The surface this antibody Fv covers on its target, a YopX domain-containing protein from Calditrichota, is a stretch of strands and neighboring loops where exposed methionines and leucines lie among charged side chains. Every structure and binding outcome here is a computed prediction, and none comes from an assay.

Target sequence: MKHTFLYQEGVWKANGIFSDENRQDIEVNGQMDIRHVKNSWIAESFLEMQLKEPVQIMNRYQIDVPETEQPFLSWTALNMALGPTKGHFVVVGDTIFSLFQTSDGQRGSESFRKIDDQHYHNKGFLIENDKVVSCWEIGWKKNNAE

Starting Fv: VH: EVQLVESGGGLVKPGGSLKLSCTASGFDFRYFPFSWVRQTPEKRLEWVAFIRTRGKSKYYPDTVKGRFTISRDNAENTLYLQMSSLKSEDTAIYYCARANFLAMDYWGLGTTLTVSS VL: DIQMTQSPSSLSASLGGRVTITCKASQDVSKYLAWYQHKPGKGPRLLIHYASNLKPGIPSRFSGSGSGRDYSFSISNLEPEDVATYYCLQYLNFQSFGAGTKLELK

Computed backbone of the complex, before any changes:
């Protein structure tokens, strides 16, 4: 299976929902800009939770891409609210899985399932102290407006 | 309307202690990290504390580490700065600032701490 | 720690004129660079974030640019209310401010 999300440069639009222990089904919109540079991929996401006073969520991922093919890709991310985060991407068929942890010991997982070259479905969750503290379901659509 | 109101400043002798408060309104306090930033008499701005949304991670520059403690009460929409072992160089206007991925987008008017013998 | 070198320390300019202030970071800050206006008796006011993005409600006569370590901030069509001290801030790795630039009118 050839993947396009992360594996190709480009901009992807996000539309979905986010829930946590305080609020359910918050609309989330935004985008991710994916660039390939020497020995790594940079992904910058800007997402906005549609509350009365909107909440912006930004992540800057650095994905290490070694010359020799590996069974997984290691990544780190900066997130001002959650702190440094690190994880791995693992491809299994039509799905890119991620396992990650924050510097506060929260653990999470997400999947990016390929629908076609321009559409992925993303589901994820974050666990703290054996409880699911947040979860999300996001559609990613590649921007071809050029 | 986003509002941040600091209080608790005053005159303190060297070696003393003081606790600042910041009350927030007009937004969901639980979703934002916060900073305390001070303006010195020389008009320099200095970051002095940062707290993430859940209150577990707290960060300080070396100049105040071990003397200052940031905390938050998400149920009361209130941010705190506990200061101890105060020095004359801690004299400043202290601002509460809402942080996010757009830098610190809203600040209070500040509260003044004077450390003097 | 990332150090910010802001220049100049003071400026004097005429109404309707243009000024430019620069900040150089000790390391690449990847455009996580903001500009603030500060007046006595008030809290700092965010003008620009992510090097060049105006905060909603800020007049377009304020602008920012730059990348890597080198950033610039400009005010065009200077008005009396622009008399203030201006600061840059990097927010990639915690928070570091420039020393400030005091702007006065001639």
């Amino acid at each position: 299976m050839k993947h396009t999300f992360l594996y190709q440069e480009g901009v992807w639009k996000a539309n979905g929902i986010f829930s946590d222990e305080n609020r359910q089904d918050i609309e989330v919109n935004g985008q991710m800009d994916i660039r390939h540079v020497k020995n790594s991929w940079i992904a910058e996401s800007f997402l906005e939770m549609q509350l009365k006073e909107p909440v912006q969520i930004m992540n800057r991922y650095q994905i290490d891409v070694p010359e020799t093919e590996q069974p997984f890709l290691s990544w780190t991310a900066l997130n001002m609210a959650l702190g440094p985060t690190k994880g791995h991407f693992v491809v299994v068929g039509d799905t890119i899985f991620s396992l990650f942890q924050t510097s506060d010991g929260q653990r999470g997982s997400e999947s990016f399932r390929k629908i076609d070259d321009q559409h992925y479905h993303n589901k994820g969750f974050l666990i703290e102290n054996d409880k699911v503290v947040s979860c999300w379901e996001i559609g990613w659509k590649k921007n071809n407006a050029e | 309307e986003v509002q941040l109101v600091e209080s608790g400043g005053g005159l303190v002798k060297p070696g003393g202690s003081l606790k600042l408060s910041c009350t927030a309104s007009g937004f969901d306090f639980r979703y934002f990290p916060f900073s305390w930033v001070r303006q010195t008499p020389e008009k320099r701005l200095e970051w002095v504390a940062f707290i993430r949304t859940r209150g577990k991670s707290k960060y300080y520059p070396d100049t105040v580490k071990g003397r200052f403690t940031i905390s938050r009460d998400n149920a009361e929409n209130t941010l705190y700065l506990q200061m101890s072992s105060l020095k004359s160089e801690d004299t400043a206007i202290y601002y509460c600032a809402r942080a996010n991925f757009l830098a610190m987008d809203y600040w209070g008017l500040g509260t003044t701490l004077t450390v003097s013998s | 720690d990332i150090q910010m070198t802001q220049s100049p320390s003071s400026l004097s300019a005429s109404l309707g004129g243009r000024v430019t202030i620069t900040c150089k970071a000790s390391q690449d800050v990847s455009k996580y660079l903001a500009w603030y206006q500060h007046k006595p008796g008030k809290g700092p006011r965010l003008l620009i974030h992510y090097a060049s993005n105006l905060k909603p409600g800020i007049p377009s006569r304020f602008s920012g640019s730059g990348s890597g370590r080198d950033y610039s901030f400009s005010i065009s069509n200077l008005e009396p209310e622009d008399v203030a001290t201006y600061y840059c801030l990097q927010y990639l790795n915690f928070q570091s401010f420039g020393a400030g630039t005091k702007l006065e009118l001639k």

Binder residues carry H: for the heavy chain or L: for the light chain, and unprefixed residues belong to the target. Numbering is sequential along each chain. Each mutant is compared with the parent, the best design up to that point.

What does H:R52G do in CDR-H2? Predicted affinity falls sharply. The parent's arginine lies against Ala81, Leu82 and Gly83, hydrogen-bonds to Ser103 and the Leu82 backbone, and forms a salt bridge with Asp104. Glycine has no side chain for any of this, and the mutant cannot be placed reliably on the target. The arginine probably serves as an anchor.

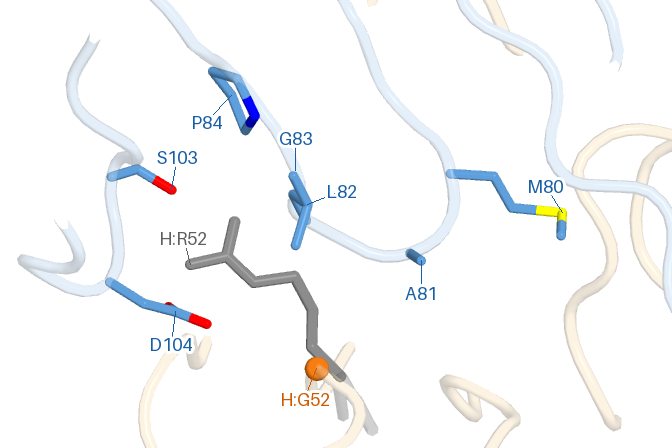
H:R52G near Ala81, Leu82, Gly83 and Asp104, with the old side chain gray, the new one orange and target residues blue. Here and below, any dashes link polar atoms that lie close in one sampled model; the text follows the consensus of the predictions, so the two can differ.

How does H:F32L fare in CDR-H1? This mutant is predicted to bind far more weakly. H:Phe32 rests on Val55, and with leucine no dependable binding geometry emerges. One contact hardly explains so large an effect, though the flat ring may also support the shape of its own loop.

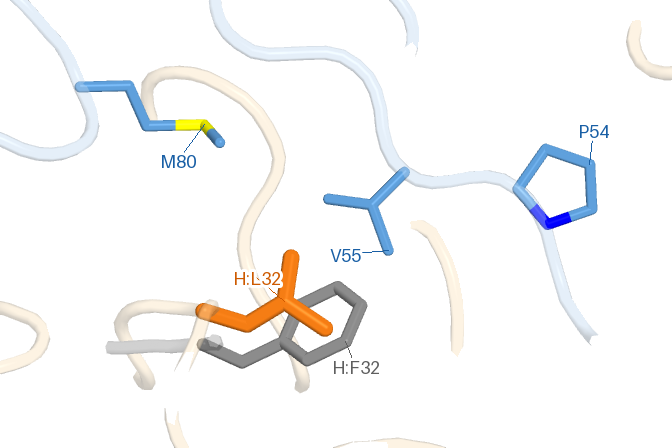
H:F32L beside Pro54, Val55 and Met80.

What follows from combining H:Y59Q in CDR-H2 with H:L102G in CDR-H3? Computed binding goes up, and this mutant becomes the parent. H:Tyr59 only grazed Ser103, and glutamine finds no lasting partner. H:Leu102 lay against Gln56, whereas glycine just brushes Met58.

Elsewhere, H:Asn100 gains a hydrogen bond to the Pro54 backbone, H:Phe32 reaches Glu53, and H:Tyr31 trades Val55 for Ile26. The H:Ser57 bond to Asp104 and the H:Phe101 contact with Ile57 disappear. A less bulky CDR-H3 may settle better against the target, but the two mutations cannot be credited separately.

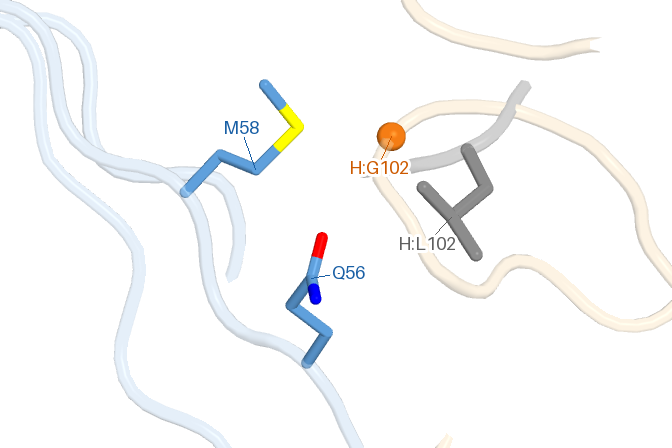
H:L102G with Gln56 and Met58.

What about L:S30F in CDR-L1 together with L:L92I in CDR-L3? The pair is computed to be favorable and is carried forward. Both old side chains only skimmed the target. Now L:Phe30 lies against Arg60, whose long side chain offers a packing surface, and L:Ile92 meets the similarly nonpolar Leu78. H:Asn100 also comes to rest on Gln56, H:Phe101 makes a backbone-to-backbone hydrogen bond with that residue, and H:Arg54 touches Val133. Closer packing plausibly accounts for the gain, though each mutation's share is unknown.

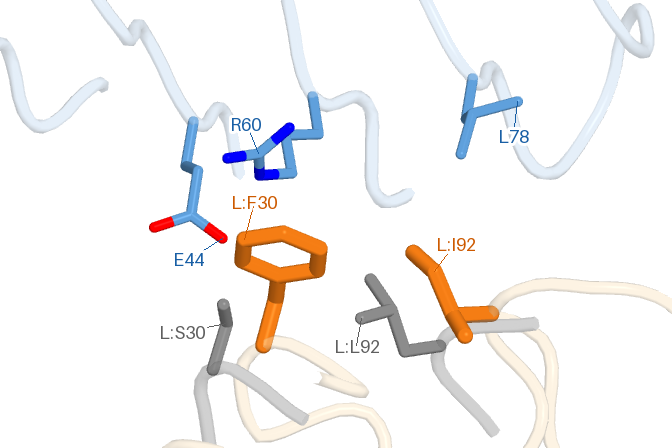
L:S30F and L:L92I near Glu44, Arg60 and Leu78.

Does H:P33V in CDR-H1 make a difference? Predicted affinity is essentially unchanged, so the parent stays. In this parent the proline has no persistent contact, and valine adds one with Ala81. However, H:Phe32 loses Glu53 and H:Phe101 loses Met58, which may cancel the gain.

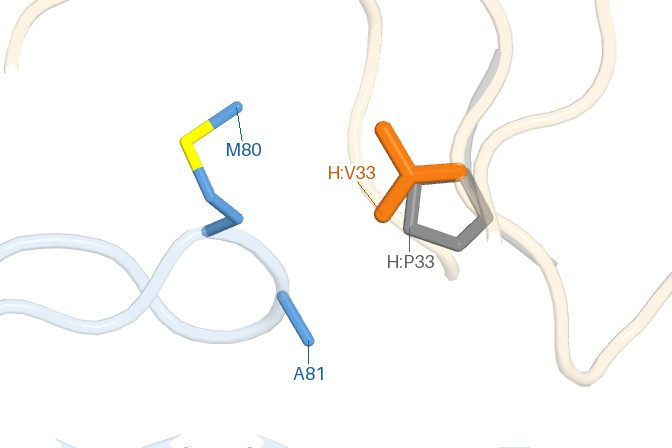
H:P33V next to Met80 and Ala81.

What is the effect of H:R30M in the same loop? Computed binding holds about level, and the mutation is not kept. Arginine hydrogen-bonds to Asn22 and packs against it, but sits near the like charge of Arg23. Methionine keeps the packing while shedding both the bond and the repulsion, perhaps an even trade.

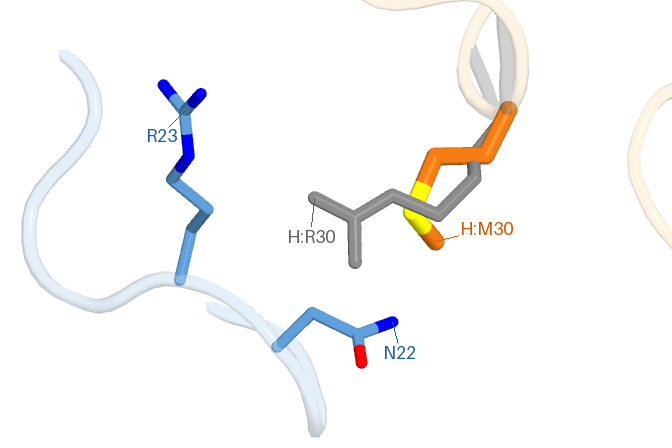
H:R30M with Asn22 and Arg23.

How does the design respond to H:D28E in CDR-H1 plus L:Y50L in CDR-L2? Predicted affinity falls steeply. The longer glutamate preserves the salt bridge to Arg23 and adds packing there. Leucine retains the tyrosine's contact with Met58, but loses Phe46 and has no hydroxyl to bond with Glu44. The backbone bond between H:Phe101 and Gln56 also goes. Losing the tyrosine seems the likelier cause, although neither mutation is tested alone.

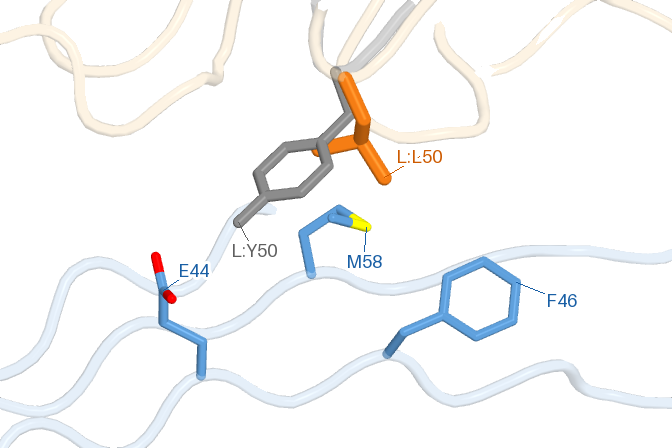
L:Y50L among Glu44, Phe46 and Met58.

What happens with L:F30V? The mutant is predicted to bind about as tightly as the parent, which is retained. Valine packs against Arg60 as phenylalanine does, so an aromatic ring appears unnecessary here.

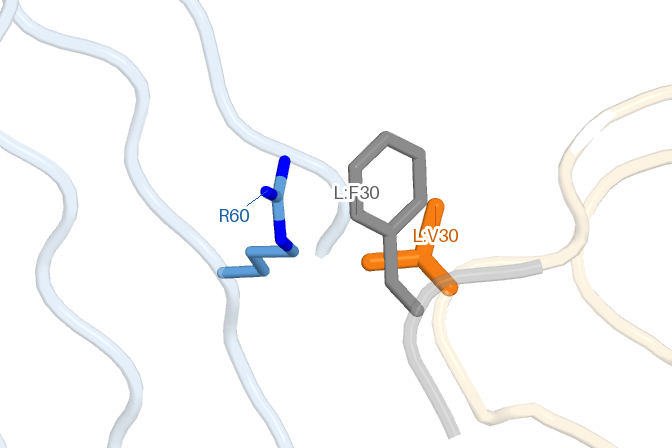
L:F30V beside Arg60.

Where do H:N100I and H:F101Y, neighbors in CDR-H3, leave the design? They are computed to be strongly unfavorable, and no trustworthy complex is obtained. In the parent, H:Asn100 hydrogen-bonds to the backbone of Pro54 and Gln56, while H:Phe101 bonds to the Gln56 backbone and covers Gln56 and Met58. Isoleucine lacks the side-chain amide that suits exposed backbone groups, and tyrosine adds a hydroxyl that needs room. Either could be responsible.

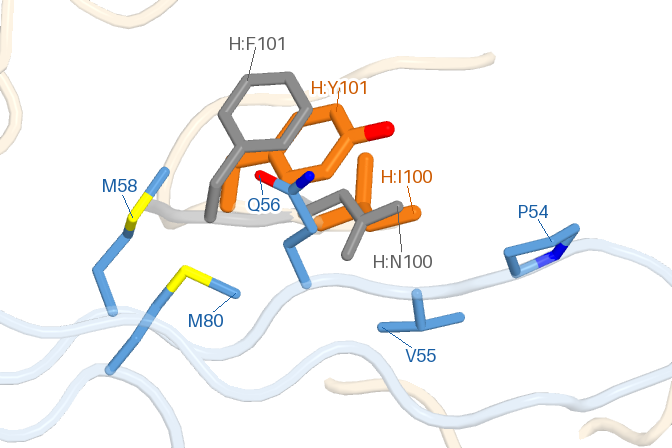
H:N100I and H:F101Y along Pro54, Val55, Gln56 and Met58.

What comes of H:R54N in CDR-H2? Computed binding goes down. Arginine forms salt bridges with both Glu21 and Glu128 and touches Val133, while the short, neutral asparagine only grazes Asp104 and Gln106. Other contacts slip too, including the L:Tyr32 bond to Glu44. This acidic patch appears to favor a long, positive side chain.

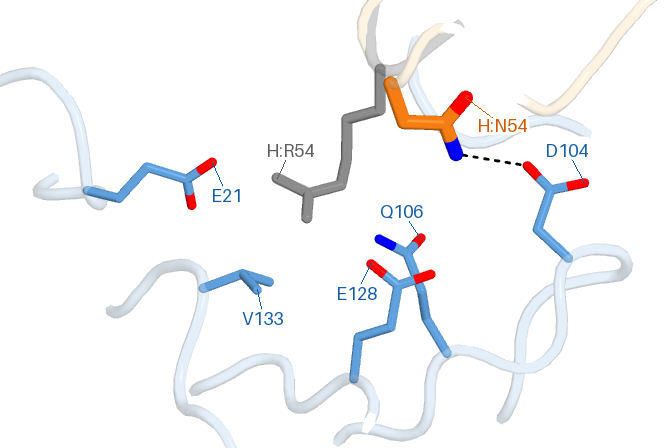
H:R54N with Glu21, Asp104, Gln106, Glu128 and Val133.

How do L:Y32N in CDR-L1 and L:Y50N in CDR-L2 perform together? The double mutant is predicted to bind much more weakly. Both tyrosines hydrogen-bond to Glu44 and lie on Met58, with L:Tyr32 also covering Arg60 and Met80, and L:Tyr50 covering Phe46. L:Asn32 scarcely reaches Glu44 and Met58, L:Asn50 holds no contact, and CDR-H3 loses several of its own. Polarity without the rings' reach and breadth seems insufficient.

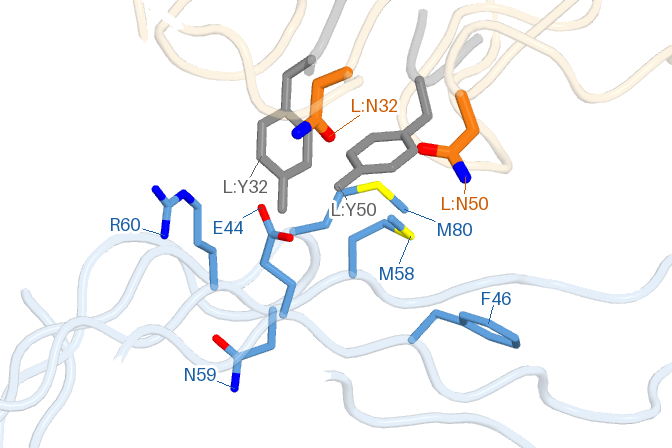
L:Y32N and L:Y50N facing Glu44, Phe46, Met58, Arg60 and Met80.

And if H:R30Q is paired with H:R54Y? Predicted affinity falls. Glutamine keeps only the packing on Asn22, as methionine did without cost. Tyrosine hydrogen-bonds to Asp20 but gives up both salt bridges. H:Asp28 gains a bond to the Lys52 backbone, while L:Tyr32 again lets go of Glu44. Given the earlier single mutants, the loss of H:Arg54 is the more probable cause.

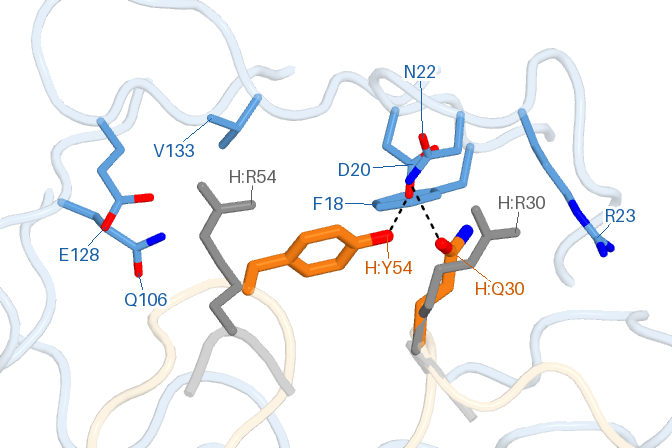
H:R30Q and H:R54Y near Asp20, Asn22, Arg23 and Glu128.

What results from L:F30Y with L:Y32K? Computed binding goes down by a wide margin. L:Tyr30 makes only glancing contact with Glu44 and Arg60, where phenylalanine packed on Arg60. L:Lys32 forms a salt bridge with Glu44 and keeps Met58, but loses Arg60 and Met80, and the CDR-H3 hold on Gln56 and Met58 loosens. The new charge pair apparently cannot make up for the lost packing, though the blame cannot be divided between the mutations.

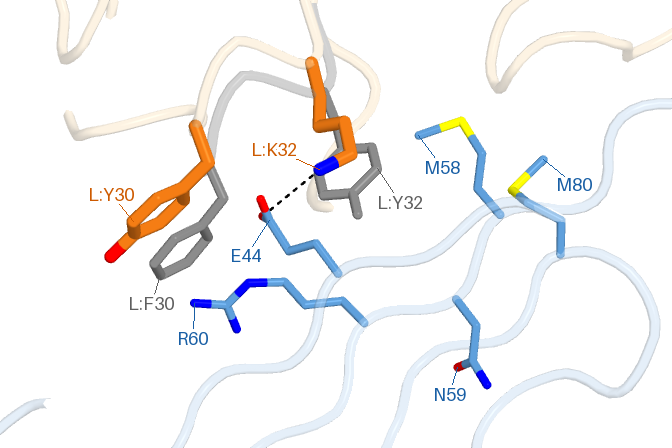
L:F30Y and L:Y32K with Glu44, Met58, Arg60 and Met80.

What does H:F101G do on its own? Predicted affinity rises, and the mutant becomes the parent. The ring's packing on Gln56 and Met58 vanishes, yet the backbone hydrogen bond to Gln56 survives, since it needs no side chain. No new contact explains the gain. Glycine may relieve crowding or let the loop adopt a more comfortable conformation.

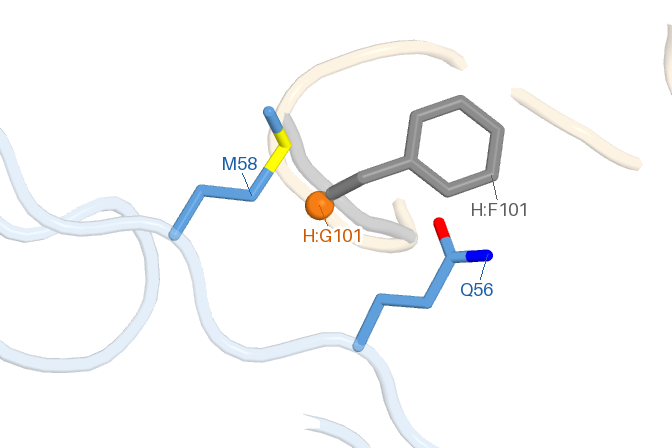
H:F101G beside Gln56 and Met58.

How does H:G101W combined with L:Y32W turn out? This pair is computed to be highly unfavorable and is dropped. H:Trp101 packs on Gln56 and hydrogen-bonds to it, but the backbone-to-backbone bond is gone, as is the H:Asn100 packing there. L:Trp32 still covers Met58 and Met80 but loses Glu44 and Arg60. Bulk in CDR-H3 and the missing tyrosine hydroxyl may both contribute.

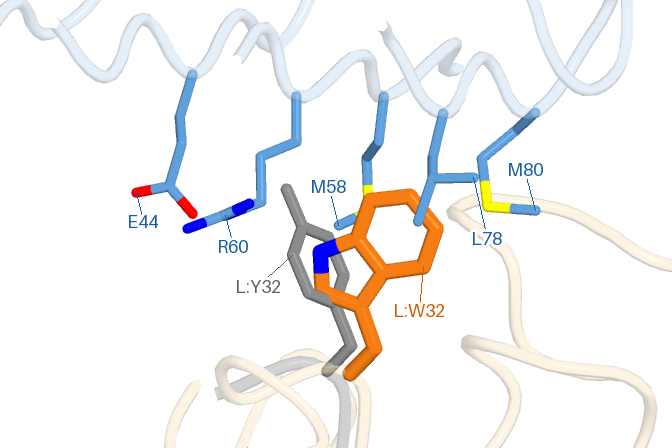
L:Y32W among Glu44, Met58, Arg60 and Met80.

The best design overall carries H:Y59Q, H:F101G, H:L102G, L:S30F and L:L92I. It is predicted to bind far more tightly than the starting Fv, with a confidently modelled interface.

Final Fv: VH: EVQLVESGGGLVKPGGSLKLSCTASGFDFRYFPFSWVRQTPEKRLEWVAFIRTRGKSKQYPDTVKGRFTISRDNAENTLYLQMSSLKSEDTAIYYCARANGGAMDYWGLGTTLTVSS VL: DIQMTQSPSSLSASLGGRVTITCKASQDVFKYLAWYQHKPGKGPRLLIHYASNLKPGIPSRFSGSGSGRDYSFSISNLEPEDVATYYCLQYINFQSFGAGTKLELK

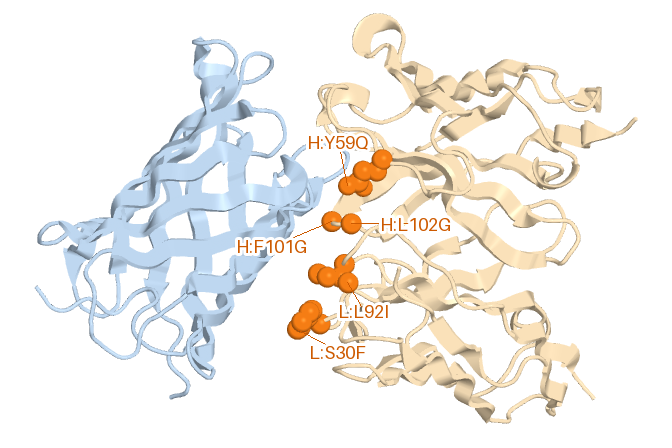
The whole final complex, with the target pale blue, the binder pale orange and side chains that differ from the start shown as orange spheres.

For this target, the predictions favor keeping H:Arg52 against the Met80 to Gly83 segment, H:Arg54 between Glu21 and Glu128, and H:Phe32 on Val55. Along Pro54 and Gln56 they favor a compact CDR-H3 that bonds to the target's backbone, with H:Asn100 followed by two glycines. Around Glu44 and Met58 they favor L:Tyr32 and L:Tyr50, each supplying a hydroxyl and a broad ring, though these are only ever replaced in double mutants.

At the edge, L:Ile92 suits Leu78, and either phenylalanine or valine at L:30 suits Arg60. H:30 tolerates methionine and H:33 tolerates valine, with no predicted gain. The changes the predictions disfavor are neutralizing H:Arg52 or H:Arg54, shrinking H:Phe32, replacing the two light-chain tyrosines, and putting a large ring at H:101.